# Editing a minibinder against HpaR

The target was HpaR, the homoprotocatechuate degradation operon regulator from Burkholderiales.

Target sequence: MLLLQAREKMMERFRPLISARGLTEQQWRIIRALHEHGPVEPRTLSDICTISSSSMAGVLARMEALELVTKERFVKDQRRVLVSMTKLSVELVDAITRDLEAEYEALEQKVGRDVVGRVYAAVDDLLAGLETNDPTRSA

Starting binder: SLFRELRRVFRELRRVFSGRAGRGYFFYLFDQYLQILSSPASPRRTRRAVRYFLRAARRFLRRARAQ

Structure prediction before any mutation:
Amino acid sequence: MLLLQAREKMMERFRPLISARGLTEQQWRIIRALHEHGPVEPRTLSDICTISSSSMAGVLARMEALELVTKERFVKDQRRVLVSMTKLSVELVDAITRDLEAEYEALEQKVGRDVVGRVYAAVDDLLAGLETNDPTRSA
Amino acid sequence: SLFRELRRVFRELRRVFSGRAGRGYFFYLFDQYLQILSSPASPRRTRRAVRYFLRAARRFLRRARAQ
């Protein structure tokens, strides 16, 4: 699908910036999600990051071993676990975010702000069409 | 409905994008949005993912308006 192809072409520019700092894409998505949402349960991370529950357990164990996250049990319910960032992962998110901002600015200069803006407008029109197009539409 | 909320929030994000710093962070939210749309997850998981996306998007909008 053309939309997914466009996403993938853009990600090709960003992935090296993530890997240069020693993170896999999944690890980056997890610490980015923790940075945005604060501490959350592994099930919540699976939903936010669209990573299967079976894969999430292994990824988090690896990240804990790398000191990228910590796990703490809830005081009131020890069956529940809360995943949090470490100082290391906060520093990594900040550094990668700066790199991504610079790369995004370069991308806009290369393709033109108008082109990027038209892509976003087209997505909005697509959503409007899916919502209001006819009585056979599913929500 | 969920589509209506998604569309409304996406329109607000686009408006903020056209005039604000933090465009790389907007791309992060947009990419997360595209992942939700393309995921083969169950309807229940999709609704949860949308709720987390909306929470993140609303926080971004509040931050952007404060600047």
């Amino acid at each position: 699908m053309l939309l997914l192809q466009a996403r993938e072409k853009m990600m090709e520019r960003f992935r090296p910036l993530i890997s240069a700092r020693g993170l896999t894409e999944q690890q980056w998505r997890i610490i980015r999600a923790l940075h945005e949402h604060g501490p959350v349960e592994p099930r919540t991370l699976s939903d936010i990051c669209t990573i299967s529950s079976s894969s999430m357990a292994g990824v988090l164990a690896r990240m804990e071993a790398l000191e990228l996250v910590t796990k703490e049990r809830f005081v009131k319910d020890q069956r529940r676990v809360l995943v949090s960032m470490t100082k290391l992962s906060v520093e990594l998110v900040d550094a990668i975010t700066r790199d991504l901002e610079a790369e995004y600015e370069a991308l806009e200069q290369k393709v033109g702000r108008d082109v990027v803006g038209r892509v976003y407008a087209a997505v909005d029109d697509l959503l409007a069409g899916l919502e209001t197009n006819d009585p056979t539409r599913s929500a | 409905s969920l589509f209506r909320e998604l569309r409304r929030v996406f329109r607000e994000l686009r408006r903020v994008f056209s005039g604000r710093a933090g465009r790389g962070y907007f791309f992060y939210l947009f990419d997360q949005y595209l992942q939700i749309l393309s995921s083969p997850a169950s309807p229940r998981r999709t609704r949860r993912a949308v709720r987390y996306f909306l929470r993140a998007a609303r926080r971004f909008l509040r931050r952007a308006r404060a600047q």

All structures and binding outcomes described here were computed, and none was measured.

## Helices 2 and 3 of the binder

Introducing p.Arg23Met/p.Ala49Ser into the binder left its predicted affinity about the same. The starting design, which served as the first reference, could not be placed reliably on the target. In this candidate, Met23 in helix 2 lay against target Tyr104 and Tyr120, and Ser49 in helix 3 hydrogen-bonded to the backbone of target Asp47. These contacts brought no clear advantage, so the reference stayed.

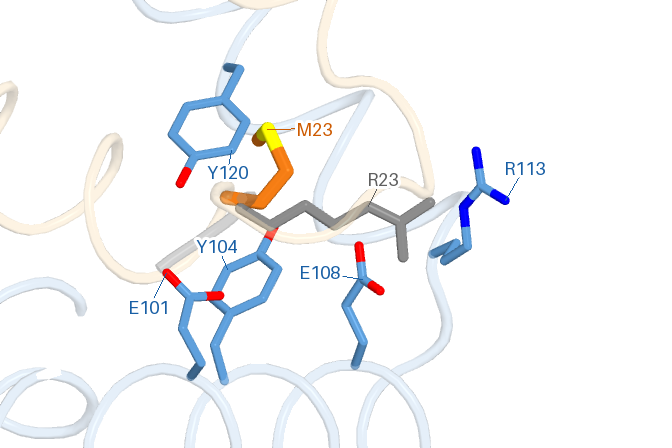
The p.Arg23Met edit near target Tyr104 and Tyr120, with the old side chain gray, the new one orange and target residues blue. Only one of the repeated predictions is pictured each time, with dashes for its possible hydrogen bonds; some don't hold up in repeat predictions, and the text doesn't count them.

As a result of p.Gln32Leu/p.Ala56Leu, predicted affinity fell. The edits added greasy side chains to helices 2 and 3, but neither candidate nor reference had a dependable pose from which to explain the decline. Both edits were dropped.

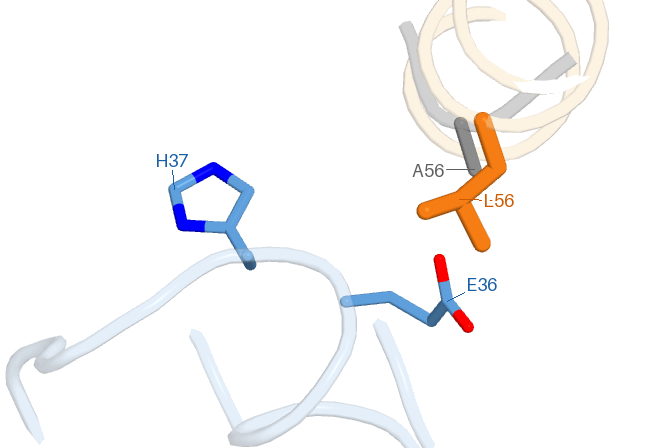
The p.Ala56Leu edit with target Glu36 and His37.

For modelled binding, p.Phe17Gly/p.Tyr25Phe made little difference. Gly17, in a loop, had no lasting contact with the target. Phe25 in helix 2 rested on target Arg32, while its backbone hydrogen-bonded to target Glu101. The starting design remained the reference.

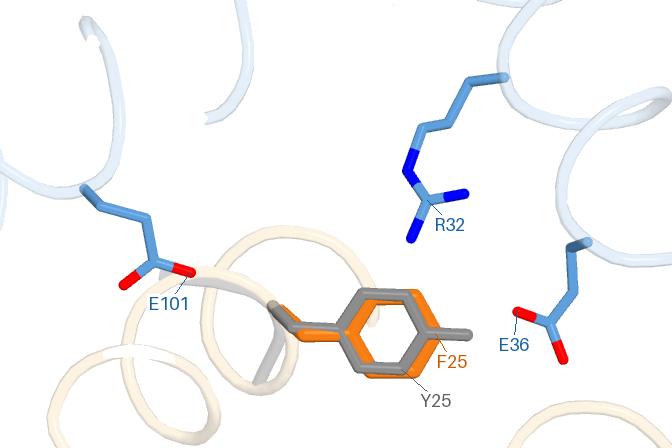
The p.Tyr25Phe edit with target Arg32, Glu36 and Glu101.

If p.Tyr52Phe/p.Arg63Ile were made, the models suggested, binding would be compromised. These edits removed a hydroxyl and a positive charge from helix 3. The binder's placement was uncertain before and after, leaving the cause unknown, and neither edit was kept.

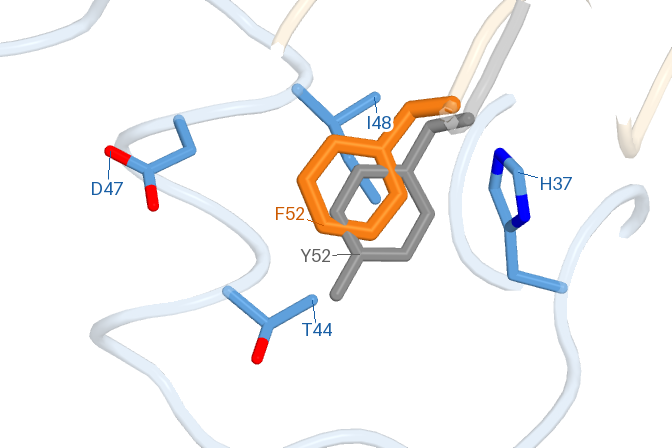
The p.Tyr52Phe edit with target His37, Thr44, Asp47 and Ile48.

The predicted effect of p.Gln35Arg/p.Arg45Ser was favorable for binding, and the binder now had a credible pose. Arg35 in helix 2 formed a salt bridge with target Glu25 and lay along target Arg29, despite the nearby positive charges of that residue and target Arg7. Ser45 in helix 3 hydrogen-bonded to target Asp47. Either edit could have helped by supplying a partner for an acidic group. This candidate became the reference.

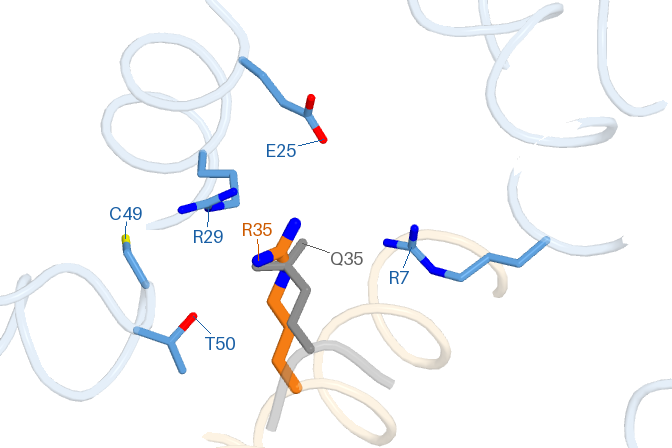
The p.Gln35Arg edit with target Arg7, Glu25 and Arg29.

With p.Ala56Tyr installed, the design was predicted to be an inferior binder. Ala56 in helix 3 had sat against target Glu36, and with tyrosine there the pose became unreliable. Together with the earlier leucine candidate, this suggested little room for a large side chain. Alanine was retained.

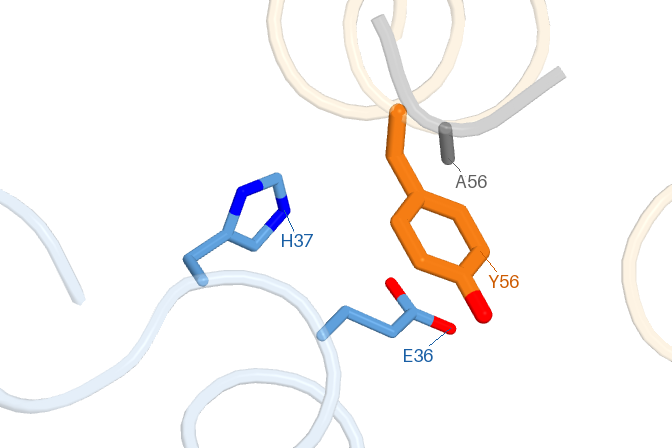
The p.Ala56Tyr edit with target Glu36 and His37.

## The middle helix and its neighbors

Introducing p.Gly24Met/p.Tyr25Glu increased the computed affinity. Gly24 in helix 2 had offered only a backbone hydrogen bond to target Glu101. Met24 kept that bond and spread its flexible, nonpolar side chain over target Thr97, Leu100, Glu101 and Tyr104. Tyr25 had touched target Arg32 and hydrogen-bonded to target Glu36 and Glu101, whereas Glu25 only grazed that arginine.

Elsewhere, binder Arg23 gained a salt bridge to target Glu101, and binder Tyr28 reached target Glu36 and His37, although binder Arg35 lost its bridge to target Glu25. The added nonpolar contact was a plausible source of the gain, but the paired edits could not establish that. Both entered the reference.

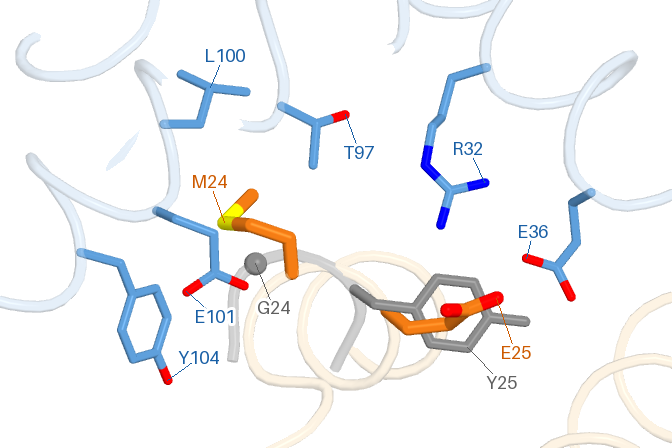
The p.Gly24Met/p.Tyr25Glu edits with target Arg32, Glu36, Thr97, Leu100, Glu101 and Tyr104.

As a result of p.Leu6Phe/p.Arg35Tyr, much predicted affinity was lost. Position 6 in helix 1 made no sustained target contact with either residue. Tyr35 hydrogen-bonded to target Arg7 and touched target Arg29 and Thr50, relieving the like-charge encounter but giving up arginine's hydrogen bond to that threonine. Binder Met24 also lost target Tyr104, and binder Tyr28 lost its bond to target His37. A tidier local fit may have come at a cost farther away, and the reference stood.

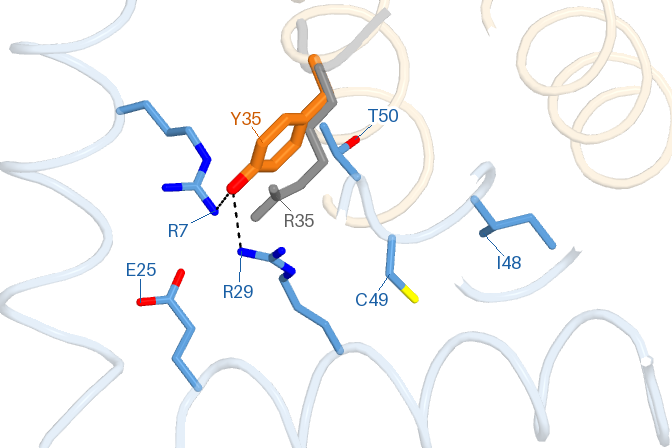
The p.Arg35Tyr edit with target Arg7, Arg29 and Thr50.

For modelled binding, p.Glu25Asp/p.Arg59Tyr was very harmful, and no trustworthy pose remained. Binder Glu25 had been marginal to the interface, but Arg59 in helix 3 had held target Glu36 through a salt bridge and a hydrogen bond to its backbone. Tyrosine cannot supply that charge, making it the likelier cause, though it was not tested alone. The candidate was set aside.

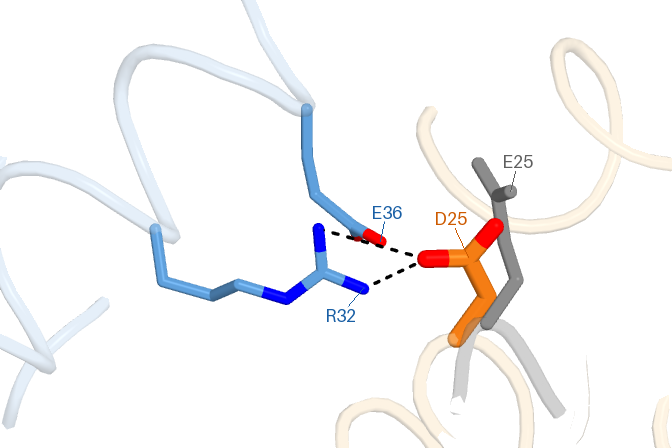
The p.Glu25Asp edit with target Arg32 and Glu36.

The models indicated that making p.Phe27Trp would improve binding. Phe27 in helix 2 had contacted target Met11, Phe14 and Tyr104. Trp27 kept the first two, gave up the tyrosine and extended to target Arg7 and Met10, so the larger ring probably covered this mostly nonpolar patch better. Binder Tyr28 also gained contact with target Ala33, and binder Gln32 hydrogen-bonded to the backbone of target Ile48. Trp27 was carried forward.

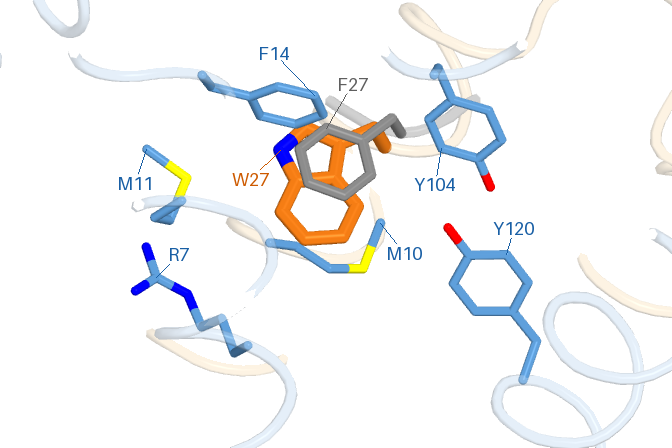
The p.Phe27Trp edit with target Arg7, Met10, Met11, Phe14 and Tyr104.

The computed effect of p.Leu34Phe/p.Arg35His was strongly unfavorable. In the reference, these helix 2 neighbors had rested against target Arg7 and Arg29, respectively. With rings at both positions, the binder could no longer be placed with confidence. Rigid side chains may have fitted poorly against those arginines, but the edits could not be separated, and both were discarded.

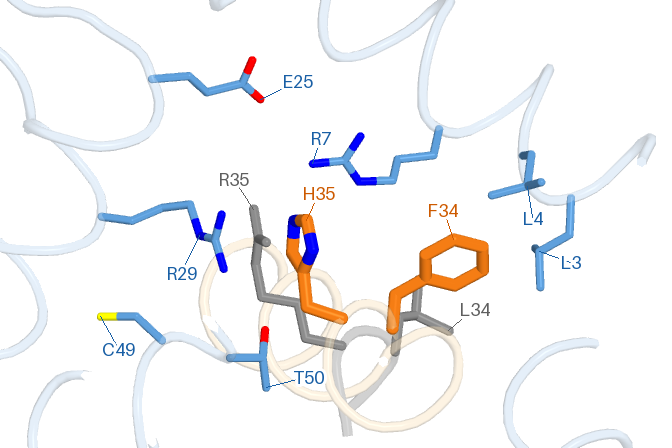
The p.Leu34Phe/p.Arg35His edits with target Leu3, Leu4, Arg7 and Arg29.

## Along the target's C-terminal region and across helix 2

With p.Leu37Tyr/p.Leu54Arg installed, the design was predicted to be a superior binder. Tyr37 in helix 2 preserved leucine's contact with target Leu127 and added a hydrogen bond to target Arg137, through its backbone rather than its hydroxyl. Position 54 in helix 3 had no persistent target contact before or after. Binder Phe3 and Arg59 settled against target Glu131 and Glu36, respectively, while binder Arg11 lost a salt bridge to target Asp124. The gain may have reflected a small reseating of the binder. This candidate became the reference.

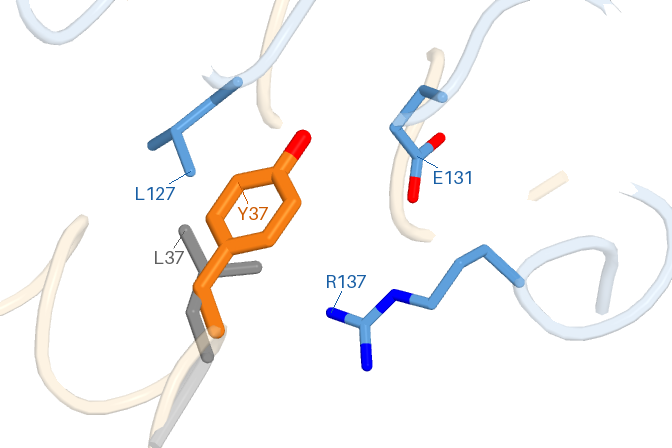
The p.Leu37Tyr edit with target Leu127, Glu131 and Arg137.

Introducing p.Ser1Leu/p.Phe26Tyr sharply decreased the predicted affinity. Ser1, at the binder's tip, had touched target Ser138 and Ala139, and Leu1 held neither. Tyr26 in helix 2 still met target Tyr120, as phenylalanine had. Some contacts appeared elsewhere, but binder Arg23 lost its salt bridge to target Glu101, and binder Phe10 and Arg14 slipped off target Asp124 and Ala121, respectively. Either edit might have caused the shift, and neither was adopted.

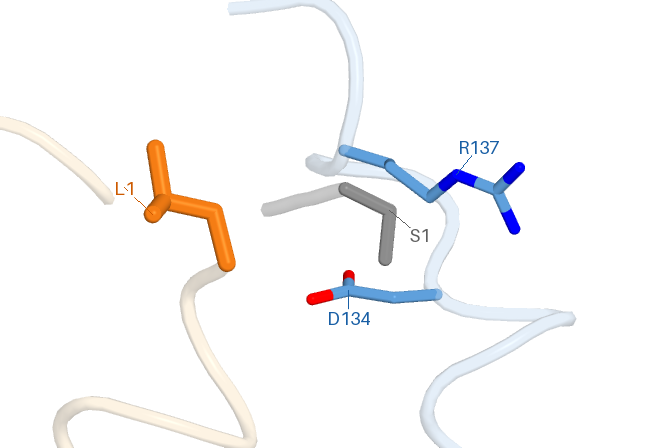
The p.Ser1Leu edit with target Asp134 and Arg137, the old binder laid onto the new pose.

As a result of p.Met24Gly, a large part of the computed affinity was lost. The backbone bond to target Glu101 survived, but the side-chain contacts with target Phe14, Leu100, Glu101 and Tyr104 vanished, as did binder Arg23's salt bridge to that glutamate. This reversion isolated the value of Met24, which probably came from covering nonpolar surface and perhaps from steadying the helix better than glycine. Methionine stayed.

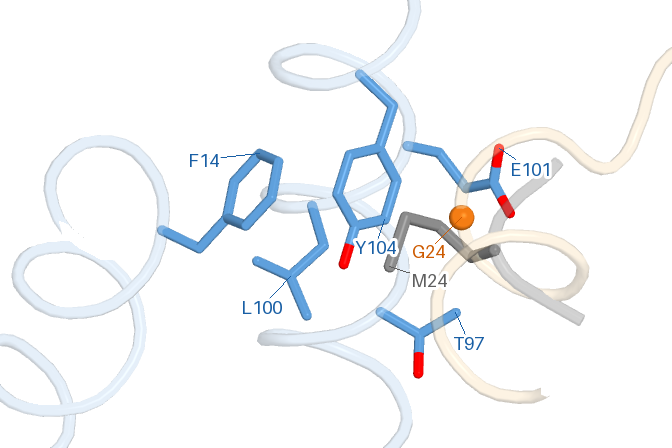
The p.Met24Gly edit with target Phe14, Leu100, Glu101 and Tyr104.

For predicted binding, p.Phe26Ile was severely harmful. Phe26 had leaned on target Tyr120, while the shorter, branched isoleucine found no steady partner. As in the Tyr26 candidate, binder Arg14 left target Ala121 and binder Arg23 lost its bridge to target Glu101. The site appeared to suit phenylalanine's particular shape, with hydrophobicity alone being insufficient. The reference was unchanged.

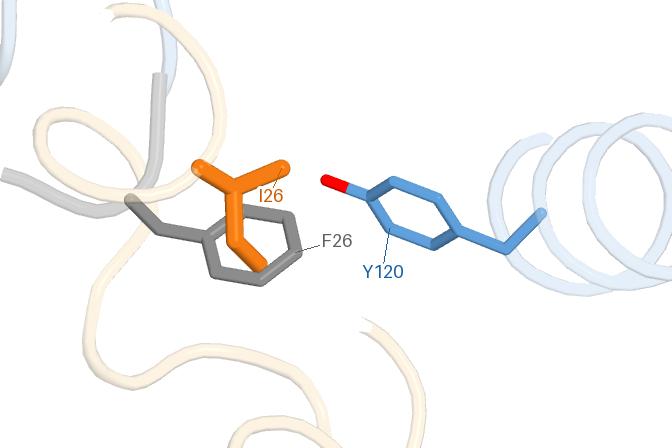
The p.Phe26Ile edit with target Tyr120.

If p.Asp31Glu/p.Tyr33Val were made, binding was expected to suffer. Of these helix 2 edits, Glu31 preserved aspartate's salt bridge to target Arg7. Val33, however, lost both tyrosine's hydrogen bond to target Asp124 and its contact with target Leu127. Binder Arg14 also gave up its salt bridge to target Asp124, although binder Arg7 formed one. The missing tyrosine was the more plausible cause, without being isolated, and the pair was dropped.

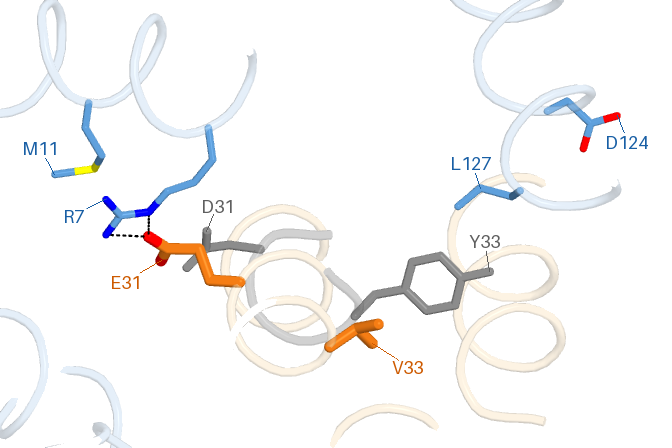
The p.Asp31Glu/p.Tyr33Val edits with target Arg7, Asp124 and Leu127.

The predicted effect of p.Ser1Tyr was highly unfavorable for binding. Like leucine, tyrosine failed to keep serine's contacts with target Ser138 and Ala139. Binder Tyr37 also lost its backbone bond to target Arg137, and a new salt bridge between binder Arg7 and target Asp124 did not compensate. A small residue seemed to suit the target's tail best, so Ser1 was kept.

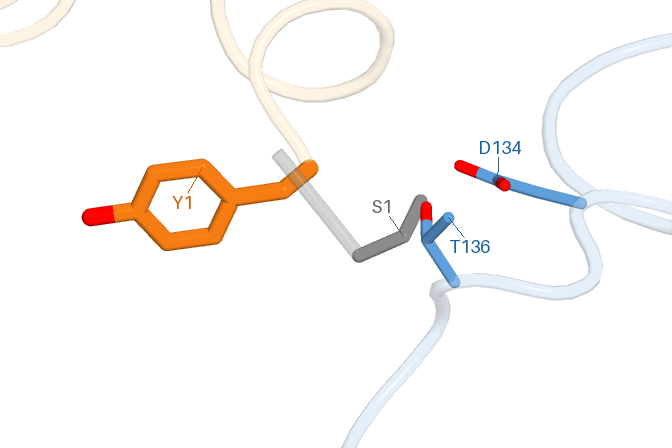
The p.Ser1Tyr edit with target Asp134 and Thr136, the old binder laid onto the new pose.

With p.Tyr28Gly/p.Arg59Ser installed, the design was predicted to be a far inferior binder, with no reliable pose. Tyr28 in helix 2 had lain against target Arg32 and Glu36, while Arg59 in helix 3 had formed a salt bridge to that glutamate and a hydrogen bond to target His37. The edits removed two supports from the same patch, so their separate costs were unknown. Neither was retained.

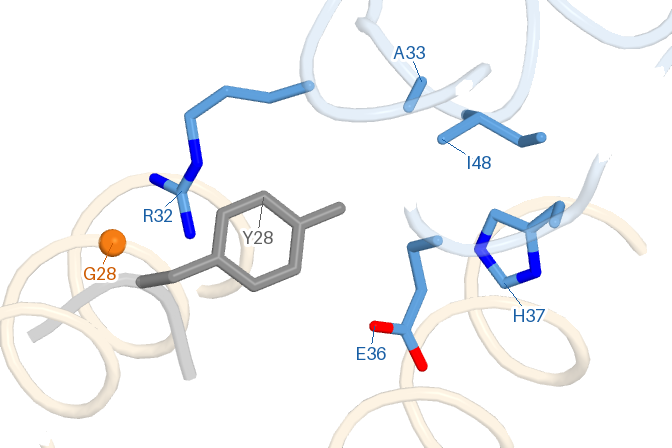
The p.Tyr28Gly edit with target Arg32, Glu36 and His37.

## The whole interface

The best design carried p.Gly24Met/p.Tyr25Glu/p.Phe27Trp/p.Gln35Arg/p.Leu37Tyr/p.Arg45Ser/p.Leu54Arg. It was predicted to bind far better than the starting design, and its modelled interface was well defined.

Final binder: SLFRELRRVFRELRRVFSGRAGRMEFWYLFDQYLRIYSSPASPRSTRRAVRYFRRAARRFLRRARAQ

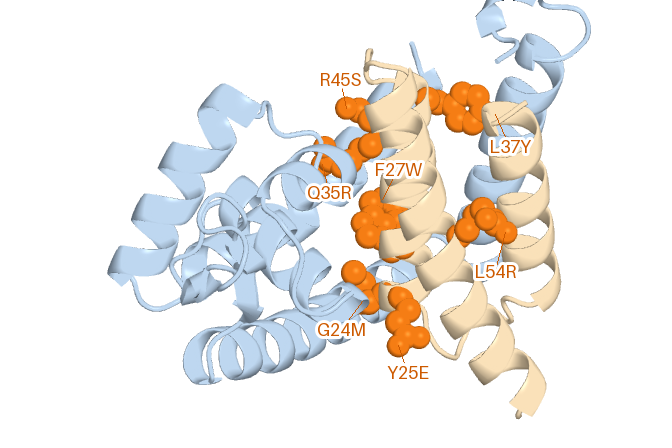
The final complex, with the target pale blue, the binder pale orange and the side chains that differ from the start as orange spheres.

The predictions favored large nonpolar side chains along helix 2: Met24 against target Phe14, Leu100 and Tyr104, Trp27 against target Met10, Met11 and Phe14, and Phe26 against target Tyr120. Single edits supported each of these choices. Binder Tyr28, Tyr33 and Tyr37 extended that surface, with evidence only from paired edits.

Around this core, the favored design matched charges. Binder Arg14 paired with target Asp124, binder Arg23 with target Glu101 and Glu108, binder Arg48 with target Asp47, and binder Arg59 with target Glu36. Binder Asp31 answered target Arg7, and binder Ser45 hydrogen-bonded to target Asp47. Arg35 appeared in the preferred designs despite its positive neighbors, so a like-charge contact alone was a poor reason to replace it.

The predictions argued for keeping binder positions 1 and 56 small and avoiding glycine at 24 or isoleucine at 26. More tentatively, they disfavored rings at 34 and 35 and the removal of Tyr28, Tyr33 or Arg59.